Target, the DUF2508 domain-containing protein from Paenibacillus: MKLWKWEIGSKKERLQREAVEQDRLLLVEEIRKAHMEWEVAQRRFDYVVEKEQIDYAIFALEAAEKRFEMLLKQAKNLNISAKEVCAARSMEVSS

Starting nanobody, numbered sequentially along its chain: QVQLVESGGGLVQAGGSLRLSCAASRRSLRRFNKAWFRQAPGKEREFVAKIGYLLGDTTYGDSVKGRFTISRDNAEYLVYLQMDSLKPEDTAVYYCAASSNYFAGDDPEDWEYWGQGTQVTVSS

The predicted pose of the binder on its target:
Amino acid sequence: MKLWKWEIGSKKERLQREAVEQDRLLLVEEIRKAHMEWEVAQRRFDYVVEKEQIDYAIFALEAAEKRFEMLLKQAKNLNISAKEVCAARSMEVSS
Amino acid sequence: QVQLVESGGGLVQAGGSLRLSCAASRRSLRRFNKAWFRQAPGKEREFVAKIGYLLGDTTYGDSVKGRFTISRDNAEYLVYLQMDSLKPEDTAVYYCAASSNYFAGDDPEDWEYWGQGTQVTVSS
Repeated sequence: MKLWKWEIGSKKERLQREAVEQDRLLLVEEIRKAHMEWEVAQRRFDYVVEKEQIDYAIFALEAAEKRFEMLLKQAKNLNISAKEVCAARSMEVSS
Repeated sequence: QVQLVESGGGLVQAGGSLRLSCAASRRSLRRFNKAWFRQAPGKEREFVAKIGYLLGDTTYGDSVKGRFTISRDNAEYLVYLQMDSLKPEDTAVYYCAASSNYFAGDDPEDWEYWGQGTQVTVSS
């Protein structure tokens, strides 16, 4: 059955393309989430006045910054544009 | 209240240089992305340059590429615009702007906070 061999090869290529597209979409969602978490951490840092809370807020801010920075570098390597990230953010916020 | 303060504007001859500075008066604005815009009389506000806080990534308007450099100092709370090879068409009021949105672009509406502006005049 030569049909089976052809189907396996074509299906394998399609599944690989779908997996790459899914990985790209997941990264965009992680970037959007990390960006929002970074913005939240910036606002928390703005409002804290007590010394112990300032220490926590700085560590949380730095962690959020590092995570967002890492994801931005991954997006750059995959040629994901700011427009693509903004589009995902817009779809996420629609009610 | 003014939360961003520009300085360093003035009169310069064509071919000369100026360096503008932008200082943030509030703690949170120091960690915001920064941009420079300019507005000549009778014209719309034009994007000049931006710098991202986290990566230090820079973007320039087409009219200033290769002549202007946006940067920040080691304290990371002052942002500069080094303007070289100035031309009379660079004459404008230059504004510092800030946004918490890392993806703020060349549209003035993307930017949340604005300084009062500093006049730059380039004589022929």

All structures and binding effects here are model predictions, and experiments might show something different.

## Round 1: R27L+N33H+F103M

Problem: What happens with R27L+N33H+F103M, in the binder's CDR1 and CDR3 loops?

Solution: The variant ranks worse, so the starting design remains the running best. There, binder Arg27 hydrogen-bonds to the backbone of target Phe45, Asp46 and Val48, while binder Phe103 fills a largely hydrophobic patch including target Ile31, Phe68, Leu72 and Val85. Leucine's side chain cannot make those bonds, and methionine lacks the ring. The variant cannot be placed reliably, however, and no single mutation can be blamed.

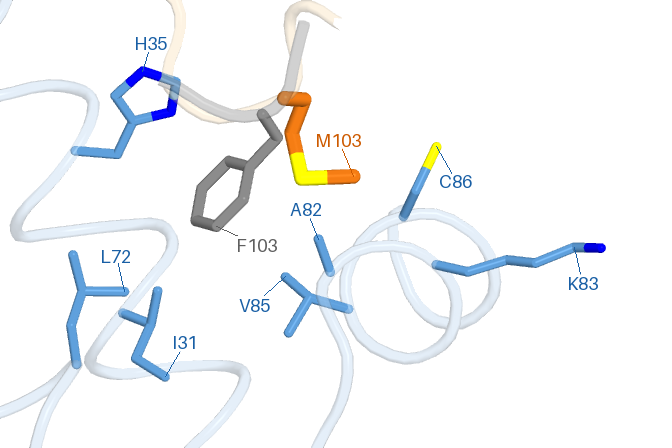
F103M, with the old side chain gray, the new one orange, and target residues including Ile31, Leu72 and Val85 blue. The close-ups each come from a single predicted structure, whose polar contacts are dashed; the text goes by what most predictions agree on, which may be fewer bonds.

## Round 2: Y53F+L54A+Y102G

Problem: How does Y53F+L54A+Y102G, spanning CDR2 and CDR3, fare?

Solution: Predicted binding is reduced. Binder Leu54 and Tyr102 normally rest against target Trp38 and Phe68, while binder Tyr53 only grazes the surface. The new binding geometry is uncertain, but alanine and glycine would probably leave those target rings poorly covered.

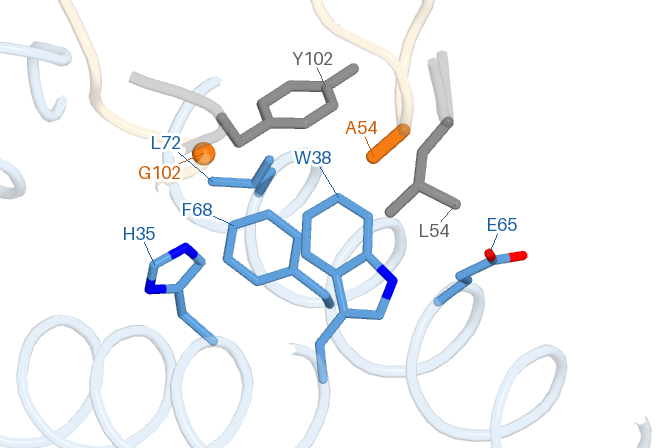
Y102G and L54A with target His35, Trp38, Glu65, Phe68 and Leu72.

## Round 3: N33E

Problem: What does an acidic side chain in CDR1, from N33E, do?

Solution: Predicted binding is essentially unchanged, and the mutation is not kept. Binder Asn33 has no consistent partner, and glutamate merely brushes target Trp38, which offers no opposite charge.

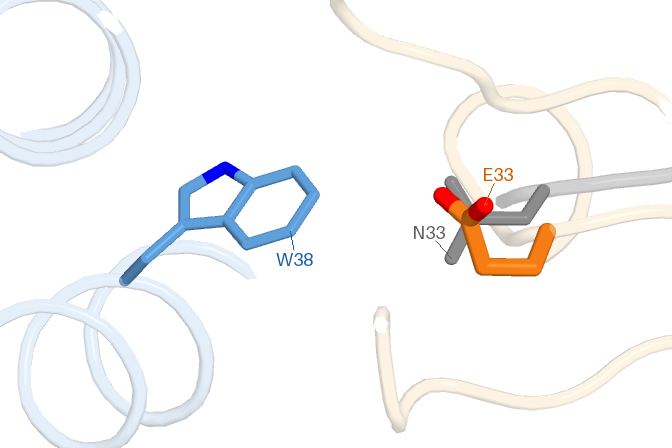
N33E beside target Trp38.

## Round 4: Y102M

Problem: How does the single CDR3 mutation Y102M compare with the running best?

Solution: It comes out behind in the prediction. Binder Tyr102 lies against target His35, Trp38, Phe68 and Leu72, and its backbone hydrogen-bonds to that histidine. No dependable arrangement emerges for methionine, but a flexible chain plausibly fits this aromatic cluster less well than a broad ring.

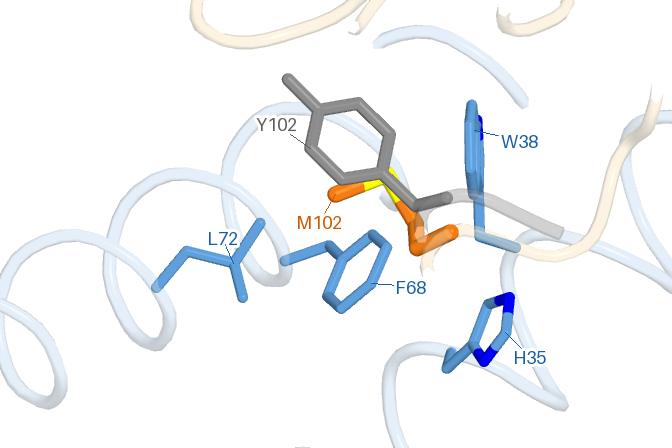
Y102M among target His35, Trp38, Phe68 and Leu72.

## Round 5: L55A

Problem: What follows from L55A in CDR2?

Solution: The modelled interaction gets weaker. Binder Leu55 leans on target Glu69 and Leu72. Alanine is probably too short to cover the same surface, although the variant's position is too uncertain to confirm this.

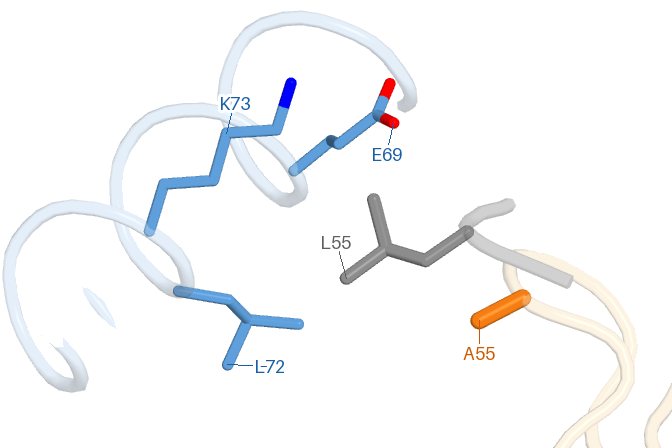
L55A near target Glu69, Leu72 and Lys73.

## Round 6: F32Q+P108V

Problem: What is the effect of F32Q+P108V, in CDR1 and CDR3?

Solution: The pair is predicted to boost binding and becomes the running best. Binder residue 32 skims target Gln42 before and after, and binder residue 108 has no lasting contact in either form. Binder Leu54 shifts from target Trp38 to Glu69. Glutamine may suit a polar neighbour better than phenylalanine does, but the contacts do not clearly explain the gain.

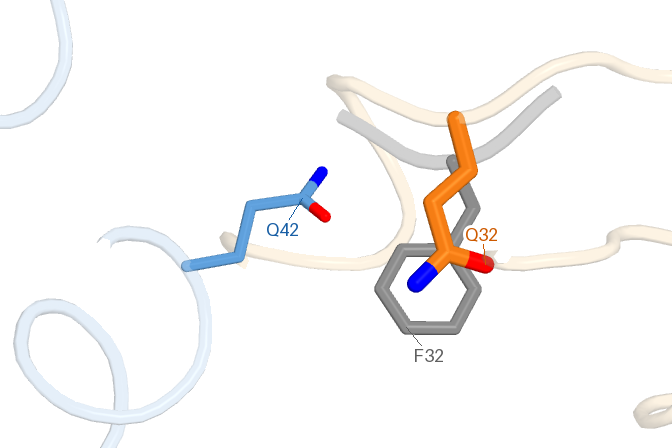
F32Q beside target Gln42.

## Round 7: Q32N+G105Q

Problem: Where does Q32N+G105Q, again in CDR1 and CDR3, rank?

Solution: It ranks about level with the running best and is not adopted. The binder's shorter amide, Asn32, still skims target Gln42, and its new Gln105 just reaches target Ala82 and Lys83. Binder Tyr53 and Leu54 gain packing against target Trp38, while binder Arg31 loses a backbone hydrogen bond to target Gln42. These changes may cancel out.

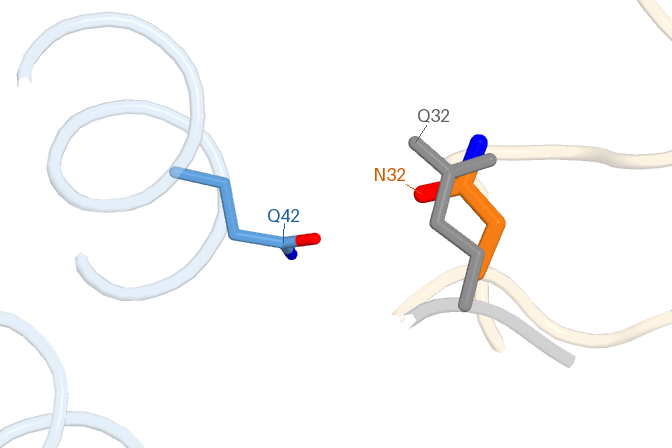
Q32N next to target Gln42.

## Round 8: Y53D+L55I

Problem: How does the design respond to Y53D+L55I in CDR2?

Solution: Predicted binding is sharply reduced. In the running best, binder Tyr53 lightly touches target Trp38 and Glu65, and binder Leu55 meets target Leu72 and Lys73. Aspartate could repel that glutamate, and isoleucine branches closer to the backbone than leucine, which may spoil the fit. Without a trustworthy structure, both ideas remain tentative.

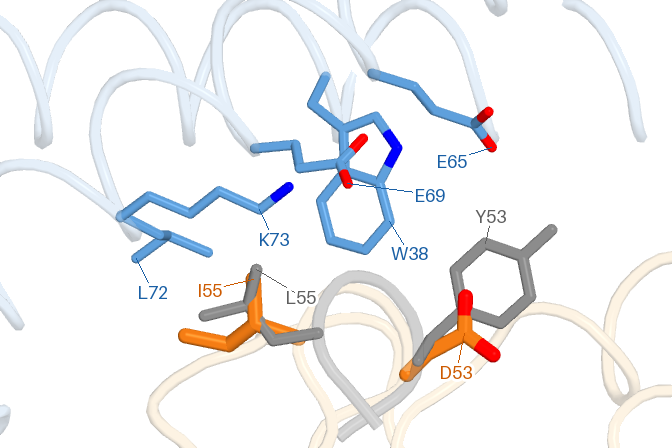
L55I and Y53D with target Trp38, Glu65, Glu69, Leu72 and Lys73.

## Round 9: S28H+L55K+S100H

Problem: What comes of S28H+L55K+S100H, one mutation in each loop?

Solution: This combination ranks worse. Binder His28 touches target Asp46 but loses serine's hydrogen bonds to it. Binder Lys55 gives up leucine's contacts with target Leu72 and Lys73, perhaps because a positive charge suits neither. Binder His100 trades a backbone hydrogen bond to target His35 for packing against target Gln42 and Arg43. A new salt bridge from binder Glu112 to that arginine apparently does not compensate.

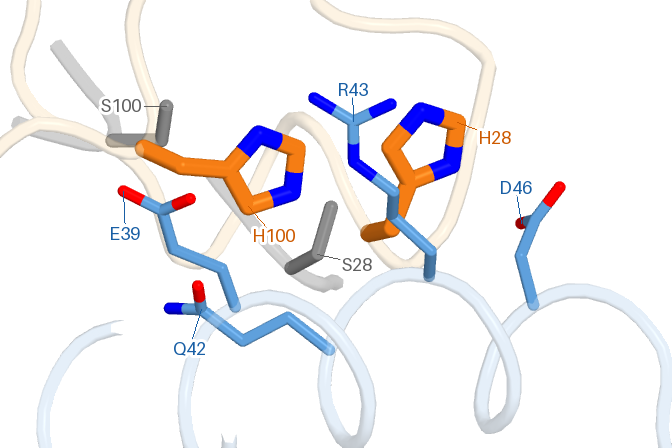
S100H and S28H with target Glu39, Gln42, Arg43 and Asp46.

## Round 10: R27I+R31A

Problem: What if two CDR1 arginines change, through R27I+R31A?

Solution: The modelled interaction gets much weaker. Binder Arg27 ordinarily bonds to the backbone of target Phe45 and Val48, while binder Arg31 lies along target Leu61 and forms a salt bridge with target Glu65. The variant's placement is unreliable, but neither new side chain can make such polar contacts, which likely matters.

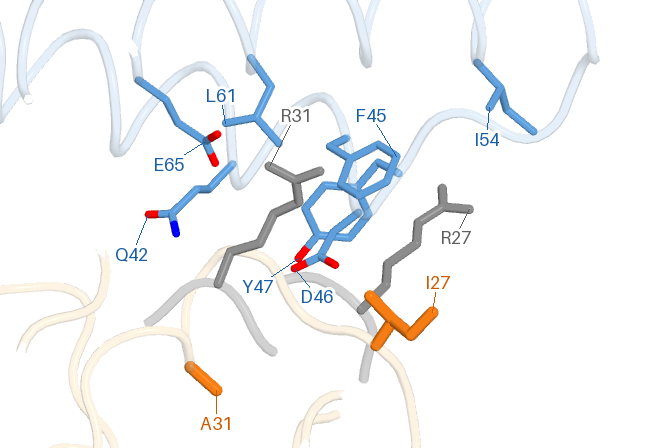
R31A and R27I overlaid on the earlier design's pose, near target Gln42, Phe45, Asp46, Leu61 and Glu65.

## Round 11: R27K+Y53F+L54V

Problem: How do the conservative CDR1 and CDR2 mutations R27K+Y53F+L54V perform?

Solution: Together they are predicted to diminish binding. Binder Lys27 still rests on target Phe45 but lacks arginine's bonds to the target backbone, suggesting that positive charge alone is insufficient. Binder Val54 gains target Trp38 but loses target Glu65 and Leu72. Binder Phe53 stays as peripheral as the tyrosine it replaces.

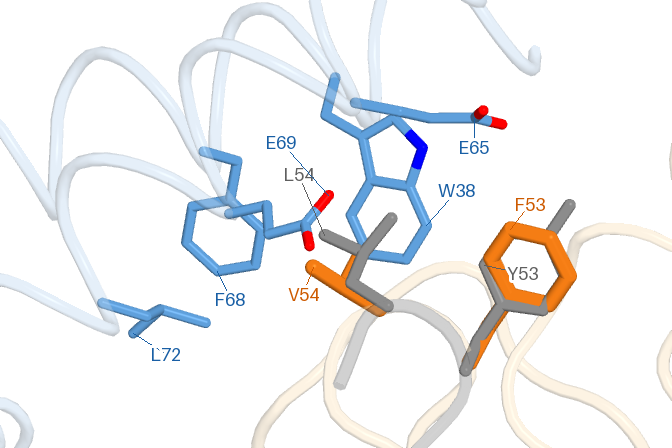
L54V and Y53F with target Trp38, Glu65, Phe68, Glu69 and Leu72.

## Round 12: S99T

Problem: What does the extra methyl group of S99T do in CDR3?

Solution: Predicted binding is improved, and S99T joins the running best. Neither serine nor threonine holds a contact with the target here. Elsewhere, binder Gln32 gains a hydrogen bond to target Gln42, and binder Ser100 now bonds to and sits against target Glu39. The branched threonine may act indirectly by steadying the loop.

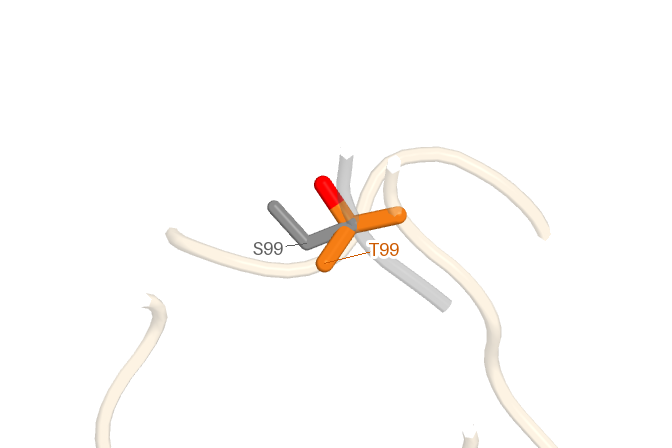
S99T, with no target residue close enough to draw.

## Round 13: G52T+D106G+D107G

Problem: What results from G52T+D106G+D107G, across CDR2 and CDR3?

Solution: The variant comes out ahead in the prediction, and all three mutations are carried forward. None of these positions consistently touches the target, before or after, but binder Asp57 gains a salt bridge to target Lys76. Altered loop shape or reduced negative charge could be responsible, and the individual contributions cannot be separated.

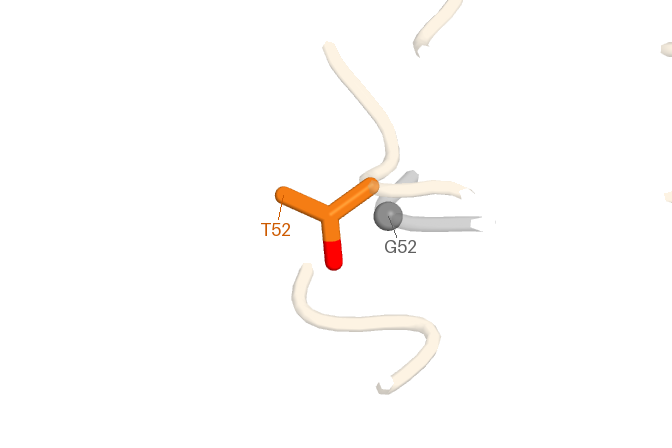
G52T, with no target residue within drawing range.

## Round 14: L54F

Problem: How does an aromatic ring in CDR2, from L54F, affect the design?

Solution: It ranks worse. Binder Phe54 keeps leucine's contacts with target Glu65, Phe68, Glu69 and Leu72 and adds target Trp38. However, binder Arg27 and Arg31 lose hydrogen bonds to target Val48 and Gln42, respectively. The larger ring may gain local packing at the cost of how CDR1 sits.

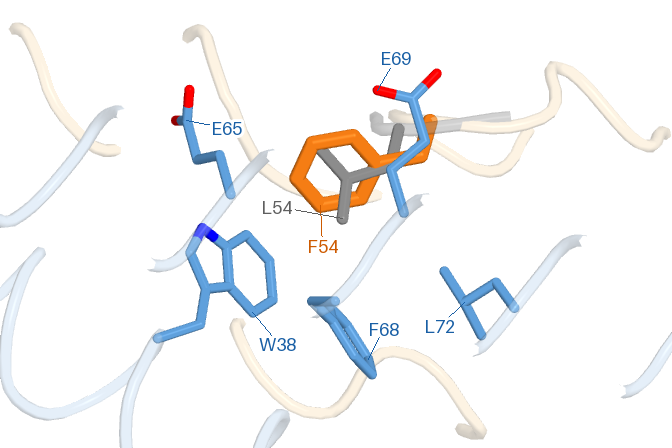
L54F among target Trp38, Glu65, Phe68, Glu69 and Leu72.

## Round 15: Q32F+N101D

Problem: What happens when Q32F+N101D restores the CDR1 phenylalanine and adds an acid to CDR3?

Solution: The design falls far behind in the prediction. Binder Asp101 turns asparagine's faint contact with target Arg89 into a salt bridge, but binder Phe32 cannot keep glutamine's hydrogen bond to target Gln42. Binder Ser28, Arg31 and Ser100 also lose hydrogen bonds. That polar network seems to matter more than the new charge pair.

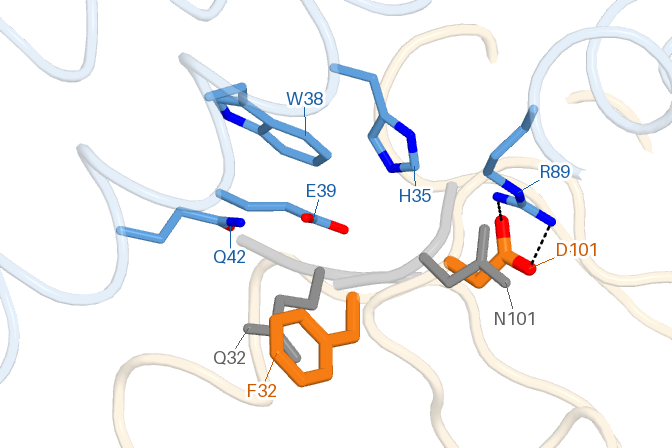
N101D and Q32F with target His35, Trp38, Glu39, Gln42 and Arg89.

## Round 16: L54H

Problem: What about a polar ring in CDR2, with L54H?

Solution: The modelled interaction weakens. Binder His54 picks up target Trp38 but lets go of target Glu69 and Leu72. Despite new hydrogen bonds elsewhere, binder Gln32 loses its hold on target Gln42, as does binder Tyr102 on target Trp38. Taken with L54F, this suggests that leucine's shape fits better than a ring.

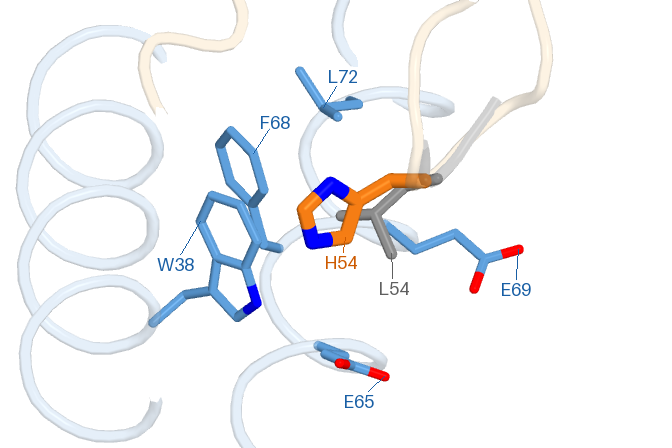
L54H with target Trp38, Glu65, Phe68, Glu69 and Leu72.

## Round 17: R26Y+S100E+F103L

Problem: How does R26Y+S100E+F103L, in CDR1 and CDR3, turn out?

Solution: Predicted binding is greatly reduced. Binder Tyr26 loses arginine's salt bridge to target Asp46. Binder Glu100 pairs with target Arg43, but puts a negative charge beside target Glu39, serine's former hydrogen-bond partner. Binder Leu103 keeps target Ala82, Val85 and Cys86 while losing target Ile31, His35, Phe68 and Leu72. Any of the three could contribute.

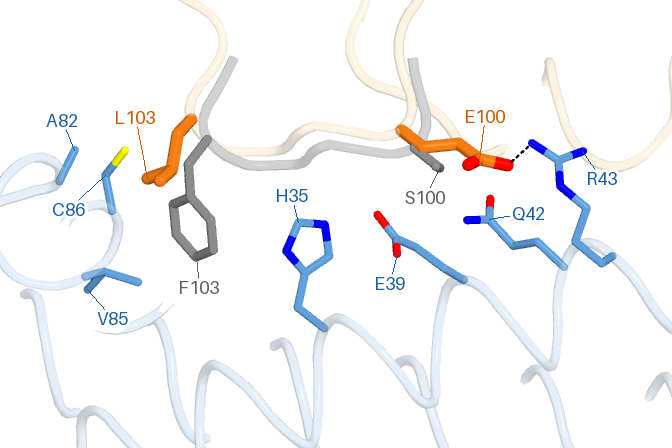
F103L and S100E with target residues including His35, Glu39, Arg43 and Val85.

## Round 18: R31D+L55I+N101D

Problem: Where does R31D+L55I+N101D, spread over all three loops, land?

Solution: It ranks far worse. Binder Asp31 faces target Glu65 with a like charge where arginine made a salt bridge, a probable source of repulsion. Binder Arg26 and Arg27 also lose polar contacts. Binder Ile55 no longer reaches target Lys76, and binder Asp101 only grazes target Arg89 this time.

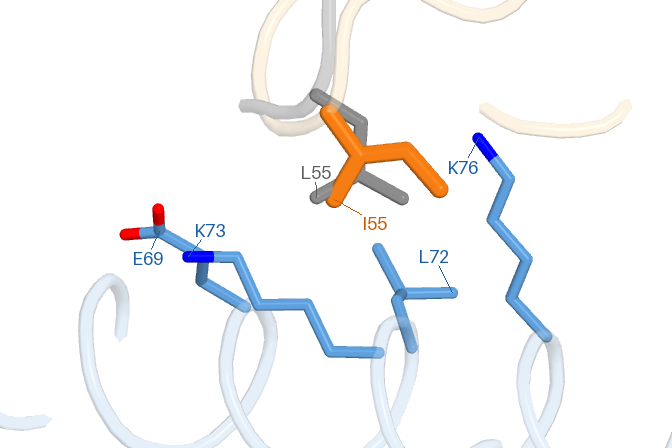
L55I near target Glu69, Leu72, Lys73 and Lys76.

## Round 19: Y102L

Problem: What is the effect of an aliphatic side chain in CDR3, from Y102L?

Solution: It is predicted to diminish binding severely. Binder Leu102 still touches target His35 and Phe68, but loses the backbone hydrogen bond to that histidine and the packing against target Trp38 and Leu72. Binder Gln32 and Phe103 lose contacts too. As with methionine, hydrophobicity alone seems unable to replace tyrosine.

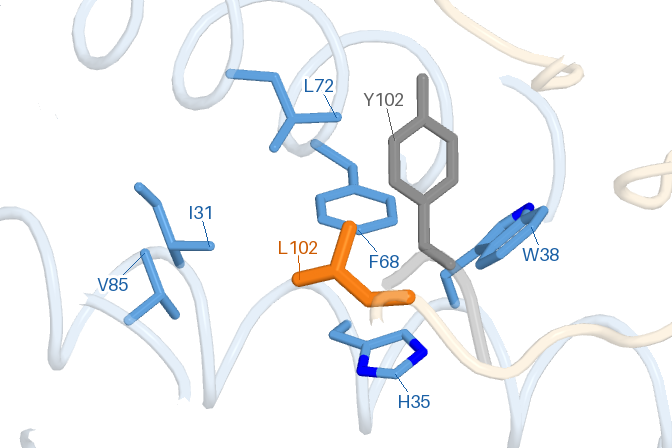
Y102L among target residues including His35, Trp38, Phe68 and Leu72.

## The overall best

The design from round 13 is the overall best, carrying F32Q+G52T+S99T+D106G+D107G+P108V. It ranks far better than the start, and its interface is predicted with moderate confidence.

Final sequence: QVQLVESGGGLVQAGGSLRLSCAASRRSLRRQNKAWFRQAPGKEREFVAKITYLLGDTTYGDSVKGRFTISRDNAEYLVYLQMDSLKPEDTAVYYCAATSNYFAGGGVEDWEYWGQGTQVTVSS

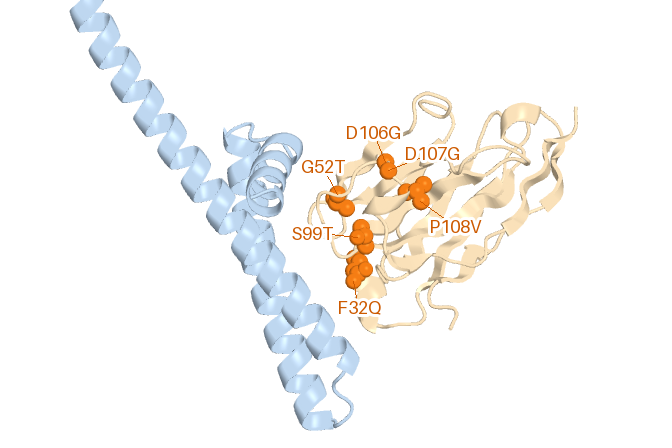
The final complex, with the target pale blue, the binder pale orange, and side chains that differ from the start as orange spheres.

## What this target wants from a binder

The predictions favor aromatic side chains at binder positions 102 and 103, covering the helical surface around target His35, Phe68 and Leu72, with binder leucines 54 and 55 alongside. Single mutations support Tyr102, Leu54 and Leu55 in the binder, whereas the case for its Phe103 rests on contacts and combined mutations.

Around this core, they favor matched polar groups, though no single mutation isolates these. Binder Arg26 and Ser28 meet target Asp46, binder Arg27 bonds to the target backbone, and binder Arg31 pairs with target Glu65. Binder Gln32, Ser100 and Asp57 engage target Gln42, Glu39 and Lys76, respectively. Positions without direct contact can help too, as binder Thr99 shows.

The predictions disfavor aliphatic replacements at binder position 102, rings at 54 and truncation at 55. Designs that put acids near target Glu39 or Glu65, or trade CDR1 hydrogen bonds for extra packing or a new salt bridge, also come out behind.